Mutational analysis of a minibinder against a nuclear transport factor 2 family protein

The target is a nuclear transport factor 2 family protein from Actinomycetes.

Target sequence: MSIEKWFEDYDKLAETGDIEKLADMAVFPMNVVTDVPGGYAAAKQWTREEYVAAMKEAMGGGTADLNLRSKRTPHHLTENLCLVETEATMTIEGQEQTMRYADLLVRTEDGWAFQTMVQGGWGYGWEPAKRG

Starting binder sequence: GETKAERLVRIVREHKDDESDEYPEEFFELVKELMEENGAKNKSEAAVRRRSRALYNVQKYHDVSAESLSIVFKYASMPWFQFSQLLQRLINQ

Structure prediction before any mutation:
């Protein structure tokens, strides 16, 4: 399956909110790399269960009519590794808002799958680690 | 006269020099009230705490205006993914 076709399938599942089938399009543990407060970045790994819980909350309540549009640019690092840059645009309060993020896709026996999500903002909701 | 969004800004300013990033319970209660006033569908304690954590951090590290914060609550029913994208706009101002 081509990267284009794979994303067509992903977009259909995301529109319907079929989170369990979305989870089938990732490998676990999946890396999540994001900004954290204070001008830094951090990573954690999600199990399938953590991914499903996070995506249910992230996609719950349906989408507002935000005129969401995405442009994806694949960068094949090898025939089995593809870094996909996404530019997502939506309209909030009459203003366009554009956000860039990236995903590392890996080829598996079952096709392409997410292995790493690189997306800002997620770390701002993480609880601070205790610092002794 | 102080609006609830203005009160959120003031609370964070009053705790700006604290060693801990823990937000006071007053901040949580105001976030909860603003979510309820704007028709939030998910009002569980976990949902309110996640948004409180995110908003407290955004305000503490980026000192956004009360006007900008109030826009976030207009979209109180917005799922976390879209909410986090709105936070990105505030962070990058």
């Amino acid at each position: 399956m081509s990267i284009e076709k794979w994303f067509e399938d992903y977009d259909k599942l995301a529109e319907t909110g079929d989170i369990e089938k979305l989870a089938d399009m990732a490998v676990f543990p999946m890396n999540v790399v994001t900004d954290v407060p204070g001008g830094y970045a951090a990573a954690k790994q999600w199990t399938r269960e953590e991914y499903v819980a996070a995506m249910k909350e992230a996609m719950g309540g349906g989408t507002a009519d935000l005129n969401l549009r995405s442009k994806r640019t694949p960068h094949h690092l090898t025939e089995n590794l593809c870094l996909v840059e996404t530019e997502a645009t939506m309209t909030i309060e009459g203003q366009e808002q554009t956000m860039r993020y990236a995903d590392l896709l890996v080829r598996t026996e079952d096709g392409w799958a997410f292995q790493t999500m690189v997306q800002g903002g997620w770390g701002y909701g993480w609880e601070p680690a205790k610092r002794g | 006269g102080e609006t609830k969004a203005e009160r959120l800004v003031r609370i964070v300013r009053e705790h700006k020099d604290d060693e801990s990033d823990e937000y006071p319970e007053e901040f949580f209660e105001l976030v909860k009230e603003l979510m309820e006033e704007n028709g939030a569908k998910n009002k569980s304690e976990a949902a309110v705490r996640r948004r409180s954590r995110a908003l407290y951090n955004v305000q503490k590290y980026h000192d956004v205006s009360a006007e900008s914060l109030s826009i976030v609550f207009k979209y109180a029913s917005m799922p976390w993914f879209q909410f986090s994208q709105l936070l990105q706009r505030l962070i990058n101002q």

All complex structures, and the effects on binding drawn from them, are computed rather than measured.

The first candidate changes binder loop residue Lys41 to Thr, and the predicted effect on binding is neutral. Lysine only grazes target Gly61, whereas threonine rests against it and hydrogen bonds to its backbone. The closer contact brings no evident benefit, so the starting sequence remains the working design.

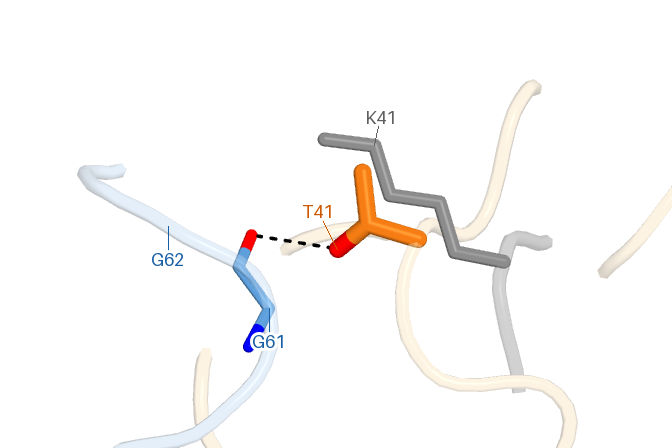
Lys41 to Thr near target Gly61 and Gly62, with the old side chain gray, the new one orange and target residues blue. The close-ups each come from a single predicted structure, whose polar contacts are dashed; some don't hold up in repeat predictions, and the text doesn't count them.

With Arg53 to Tyr in binder helix 3, predicted engagement with the target intensifies. Arginine forms a salt bridge with target Glu127, while tyrosine lies against target Gly125, Glu127 and Pro128. A flat ring may suit this glycine and proline surface well enough to offset the lost charge pair. The mutation is carried forward.

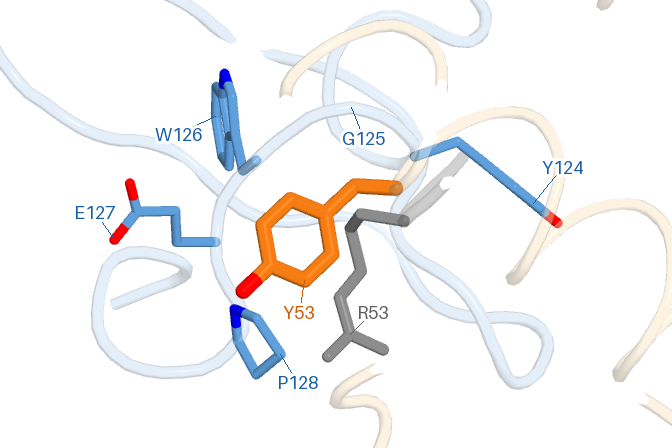
Arg53 to Tyr beside target Tyr124 through Pro128.

When introduced together, Tyr53 to Arg and Arg89 to Asn improve predicted binding. The reversion restores the salt bridge to target Glu127. In binder helix 5, Asn89 trades a hydrogen bond with target Gln95 for one with Gln97 and meets Met99, suggesting that a short amide fits this strand better. This becomes the working design, and Asn89, its only difference from the start, accounts for the net gain.

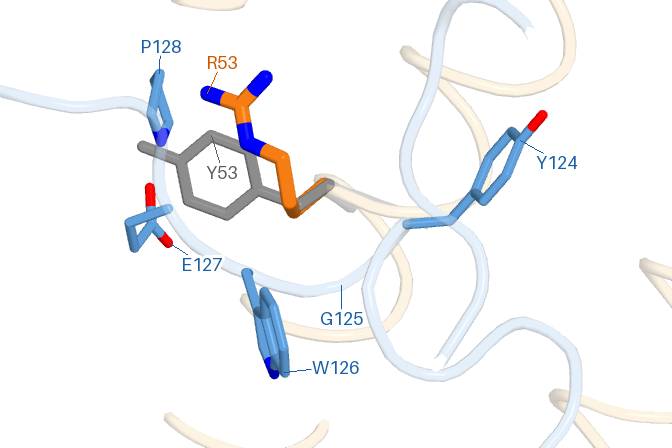
Tyr53 to Arg with target Gly125, Trp126, Glu127 and Pro128.

Once Lys43 to Asp, Tyr61 to Phe, Lys74 to Ile and Tyr75 to Phe are in place, the binder is expected to hold the target far more loosely. Target Glu93 loses both its salt bridge with binder Lys74 and its hydrogen bonds with binder Tyr75. Position 43 gives up only marginal contacts, and Phe61 still meets target Pro37 and Gly38. Stripping Glu93 of polar partners is a plausible cause, and the set is discarded.

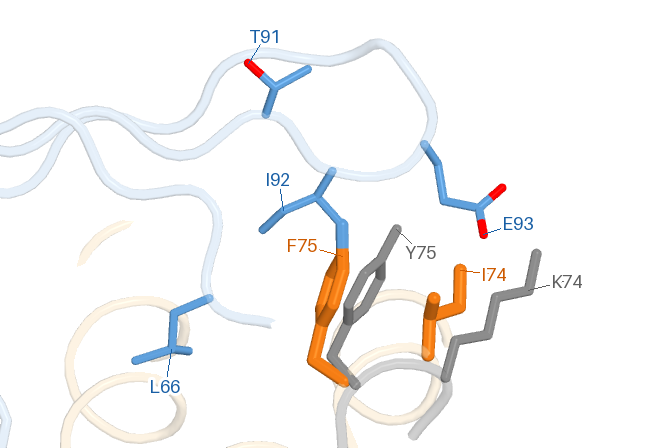
Tyr75 to Phe and Lys74 to Ile near target Leu66, Ile92 and Glu93.

With Glu19 to Gln, Ala47 to Arg, Arg51 to Asn and Ser84 to Gln, computed binding goes down. In binder helix 3, Asn51 cannot keep arginine's salt bridge to target Glu57, and Arg47 only skims the glutamate that alanine sat against. In helix 5, Gln84 loses serine's hydrogen bond to target Trp122. Any of these losses could contribute, and none of the mutations is kept.

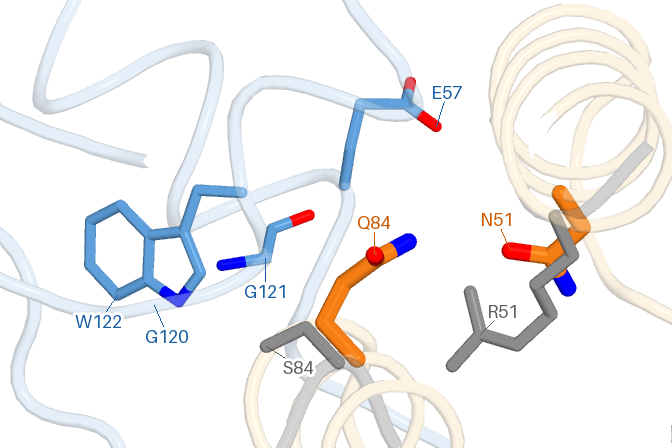
Ser84 to Gln and Arg51 to Asn with target Trp122 and Glu57.

For Glu22 to Gln, Ala54 to Gly, Tyr61 to Phe and Asn89 to Ser, the predicted consequence is much worse binding. Binder Gly54 loses alanine's packing and backbone hydrogen bond with target Tyr124, and Ser89 loses the hydrogen bond to target Gln97 and the contact with Met99. Phe61 again preserves its contacts, so the smaller residues at 54 and 89 seem likelier causes. The working design is unchanged.

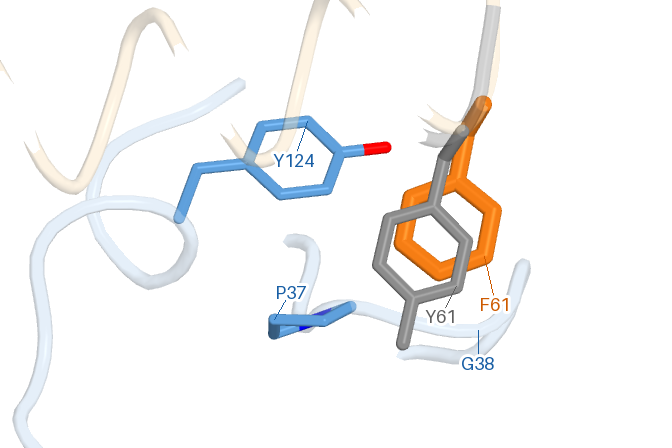
Tyr61 to Phe beside target Pro37, Gly38 and Tyr124.

The next candidate combines Met78 to Ala, Phe81 to Ile, Gln82 to Ser and Ile91 to Ala, and the verdict is a predicted gain. The binder settles into a different position. In the loop before helix 5, Ile81 lies against target Met90 and Met99, away from phenylalanine's site among Ala58, Tyr101, Gln119 and Trp122. Binder Ser82 leaves glutamine's place by target Leu68 and Met90 to touch Trp122 and hydrogen bond to the Gly120 backbone.

The two alanines give up contacts with target Leu66 and Tyr124, while binder Ala40 and Lys41 close in on target Gly60 and Gly61. Smaller side chains may permit this reseating, although no single mutation can be credited. All four enter the working design.

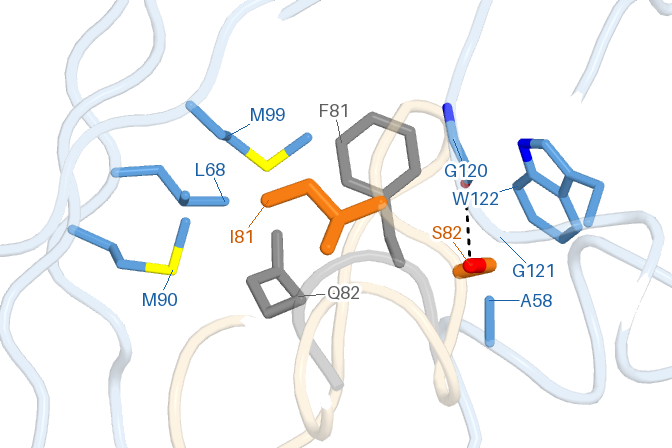
Phe81 to Ile and Gln82 to Ser among target Met90, Met99, Gly120 and Trp122.

The Trp80 to Val variant's modelled engagement weakens. In the reseated binder loop, tryptophan contacts target Tyr10, Ala14 and Tyr101. Valine keeps the first two and adds a backbone hydrogen bond to target Gln119, but no longer reaches Tyr101. It probably underfills this aromatic pocket, and Trp80 stays.

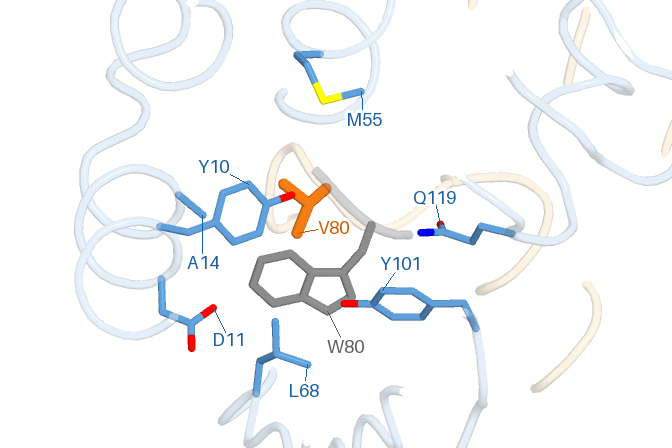
Trp80 to Val with target Tyr10, Ala14, Tyr101 and Gln119.

Introduced into binder helix 3, Arg50 to Lys impairs predicted binding. Arginine lies along target Ala54 and Glu57, whereas lysine touches Glu57 and Gly125, and binder Lys41 and Asn42 lose some backbone hydrogen bonds. Since the charge is conserved, arginine's reach or flat guanidinium group may be what matters. Arg50 is retained.

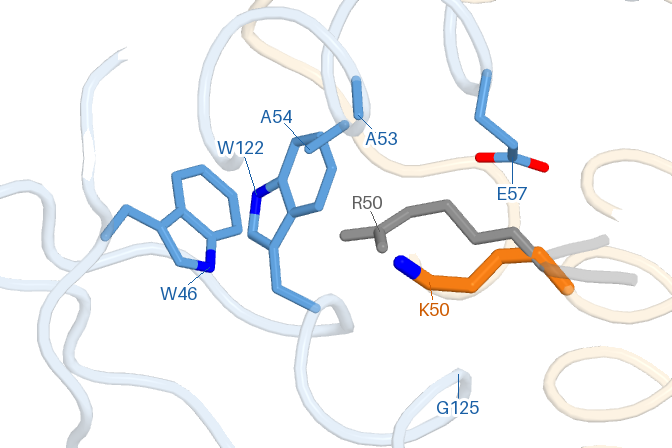
Arg50 to Lys near target Ala54, Glu57 and Gly125.

Once Ala76 to Gly is made, the binder is predicted to bind far more loosely. This loop alanine sits against target Gly61 and shares a backbone hydrogen bond with Gly62, while glycine only brushes them. Binder Ala40 and Lys41 also lose contacts with that target loop. The missing methyl group and added flexibility may loosen the backbone pairing, so Ala76 stays.

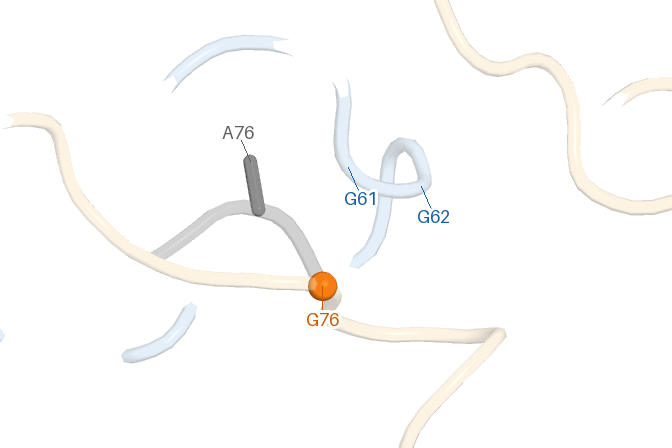
Ala76 to Gly at target Gly61 and Gly62, with the old binder overlaid on the new pose.

With Lys41 to Thr, Asn42 to Gly, Ile81 to Phe and Ser82 to Asn, computed binding falls sharply. Binder positions 41 and 42 release the target backbone around Gly60, Phe81 returns to its earlier site, and Asn82 loses the hydrogen bond to target Gly120. The binder moves, apparently undoing its reseating, and the set is dropped. Thr41 was neutral alone, but that was before Lys41 had backbone hydrogen bonds to lose.

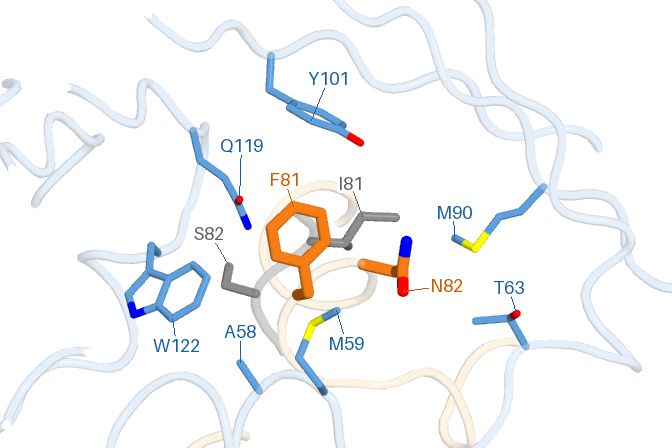
Ile81 to Phe and Ser82 to Asn among target Ala58, Met90, Tyr101 and Trp122.

For Tyr61 to Gln, Pro79 to Val, Trp80 to Arg and Leu90 to Ser, the expected result is much weaker binding. Binder Gln61 loses the ring's contact with target Pro37, Ser90 leaves target Ile92, and neither Val79 nor Arg80 reaches target Tyr10. Arg80 gains a salt bridge with target Asp103 and hydrogen bonds with Gln119, but these apparently cannot replace the lost nonpolar packing. The working design stands.

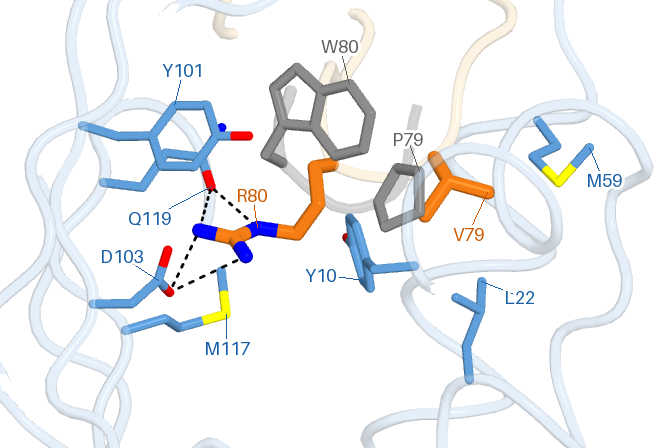
Trp80 to Arg and Pro79 to Val with target Tyr10, Met59, Asp103 and Gln119.

Ala54 to Ser is evaluated with Gln85 to Met, and the verdict is a large predicted loss. Binder Ser54 adds a hydrogen bond to the target Gly125 backbone. In helix 5, Met85 leaves target Gly120 and extends past Met99 to Leu68, Ala88, Met90 and Tyr101. These new contacts may come at the expense of the overall fit, since the binder shifts and its Ala40 and Lys41 lose contacts. Neither mutation is kept.

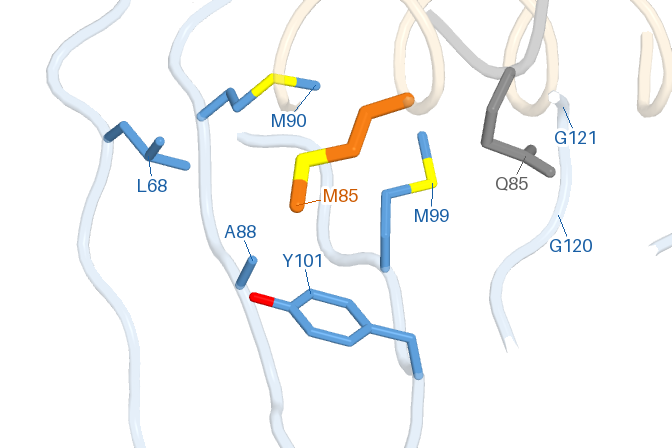
Gln85 to Met among target Leu68, Ala88, Met90, Met99 and Tyr101.

In the Glu19 to Ala variant, predicted engagement fades. Neither residue at this binder loop position makes a steady contact with the target. Binder Lys41 loses part of its hold on target Gly60 and Gly61, but the contacts do not explain why. Glu19 is retained.

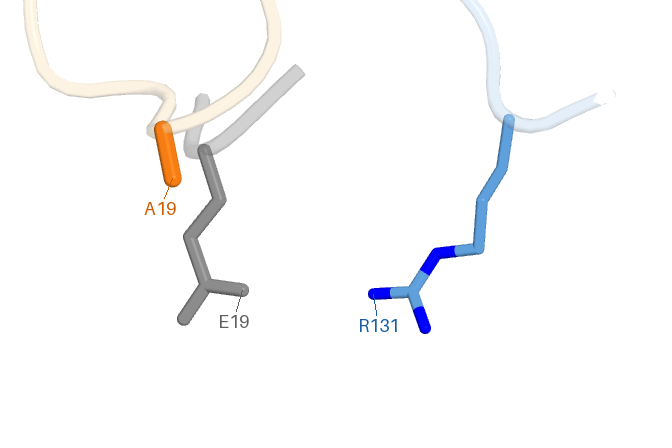
Glu19 to Ala, shown with target Arg131.

Introduced as a pair, Glu19 to Phe and Gln85 to Asn greatly impair modelled binding. Binder position 19 stays off the interface, and Asn85 touches target Met99 and Gly120 just as glutamine does. The contacts leave this loss unexplained, and the pair is discarded.

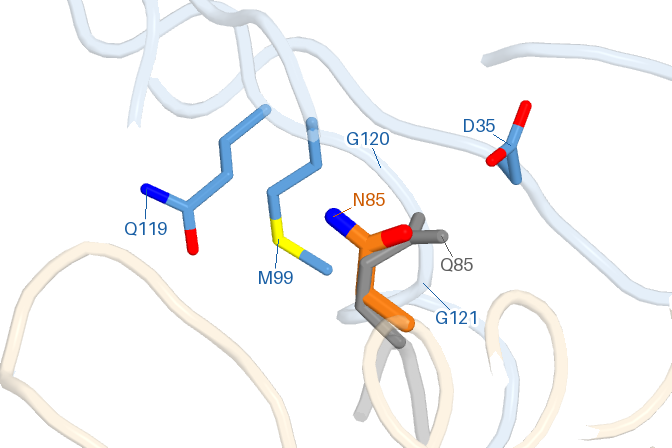
Gln85 to Asn beside target Met99 and Gly120.

With Tyr75 to Phe alone, the binder is expected to bind far less tightly. This loop tyrosine hydrogen bonds to the side chain and backbone of target Glu93 and lies along Ala64, Asp65, Leu66 and Ile92. Phenylalanine loses those bonds and slides toward target Met90, Gln95 and Gln97 as the binder changes position. Only a hydroxyl is removed, which suggests that it anchors the ring. Tyr75 stays.

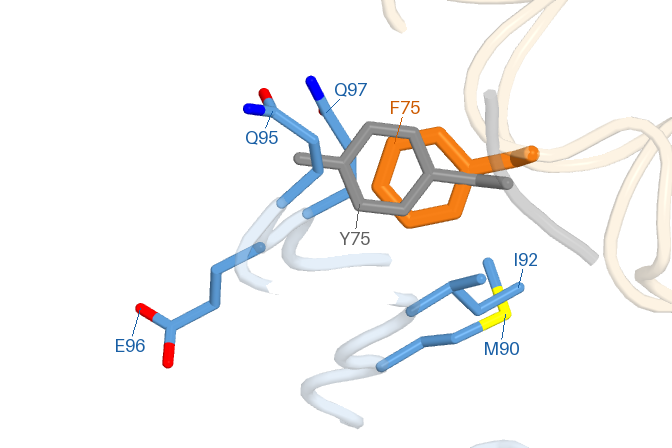
Tyr75 to Phe near target Met90, Ile92, Gln95 and Gln97, with the old binder overlaid on the new pose.

With Ser20 to Gly, Arg51 to Lys, Ile71 to Leu and Tyr75 to Phe, computed binding drops steeply. Binder Lys51 keeps none of arginine's contacts with target Glu57, Leu71 in helix 4 moves from target Glu93 to Gln95, and Phe75 again loses its hydrogen bonds as the binder shifts. Phe75 alone could account for a loss this large, leaving the other effects uncertain. Nothing is carried forward.

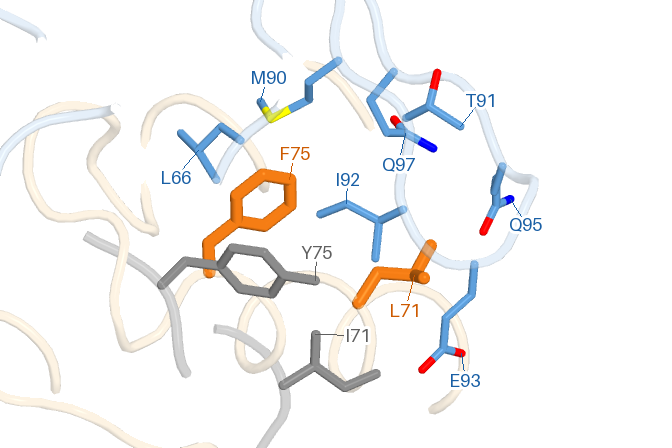
Tyr75 to Phe and Ile71 to Leu with target Met90, Ile92, Glu93 and Gln95.

For Glu19 to Asp, Lys41 to Ser, Trp80 to Phe and Ser82 to Val, the predicted consequence is far poorer binding. Binder Ser41 releases the target's glycine-rich loop, Phe80 leaves the aromatic pocket for target Ala58, and Val82, lacking a hydroxyl, moves from target Gly120 and Trp122 to Leu66 and Ile92. The displaced binder seems to lose several anchors at once, and the set is rejected.

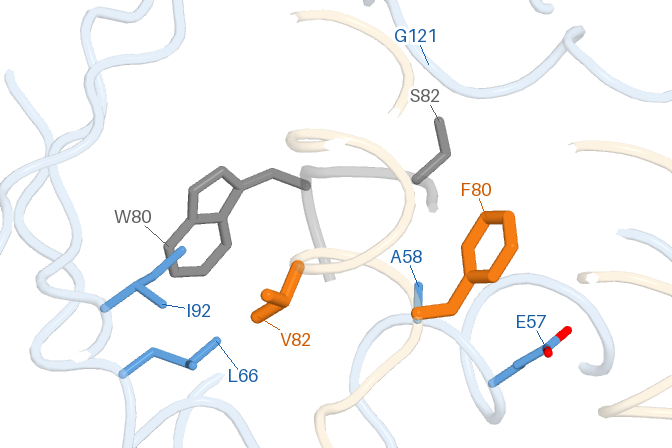
Trp80 to Phe and Ser82 to Val near target Ala58, Leu66 and Ile92, with the old binder overlaid on the new pose.

Arg51 to His is evaluated with Trp80 to Leu, giving a predicted loss. Binder His51 touches target Ala58 and Gly60 but forfeits the salt bridge and hydrogen bond with Glu57. Leu80 meets target Ala14 and Leu68 while missing Tyr10 and Tyr101. Both replacements may be too short for the original partners, and neither is kept.

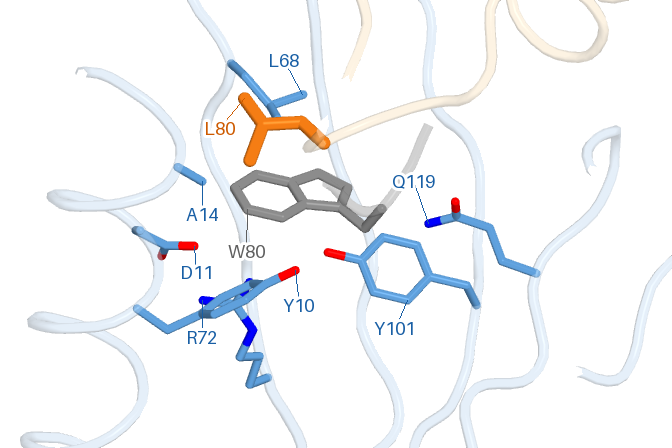
Trp80 to Leu among target Tyr10, Ala14, Leu68 and Tyr101.

The best design overall is the seventh candidate, which carries Met78 to Ala, Phe81 to Ile, Gln82 to Ser, Arg89 to Asn and Ile91 to Ala. It is predicted to bind far better than the start, and its interface is modelled with confidence.

Final binder sequence: GETKAERLVRIVREHKDDESDEYPEEFFELVKELMEENGAKNKSEAAVRRRSRALYNVQKYHDVSAESLSIVFKYASAPWISFSQLLQNLANQ

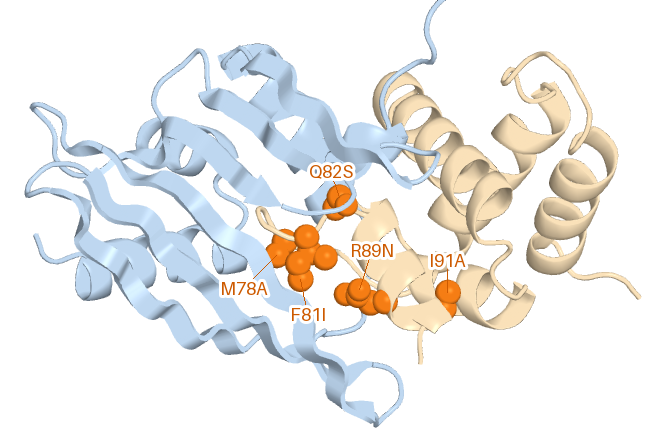
The final complex, with the target pale blue, the binder pale orange and side chains that differ from the start as orange spheres.

The predictions favor a binder that pairs its backbone with the target's glycine-rich loop, Gly60 to Ala64, through binder positions 41, 42 and 74 to 76. Single mutations support tyrosine at 75 for its hydroxyl bonds to target Glu93, alanine over glycine at 76, tryptophan at 80 against target Tyr10, Ala14 and Tyr101, and arginine at 50 beside target Glu57. Asparagine is preferred to arginine at 89, although that gain precedes the reseating. Combined mutations suggest, less firmly, arginine at 51 and lysine at 74 opposite target Glu57 and Glu93, a compact hydrophobe at 81 against target Met90 and Met99, a small hydrogen bond donor at 82, and glutamine at 85.

The predictions disfavor removing polar partners from those two target glutamates, shrinking binder Trp80, and assuming that lysine can replace arginine or that a noncontacting residue such as binder Glu19 is free to change. New local contacts are not expected to help when they come with a looser hold on the target's glycine-rich loop.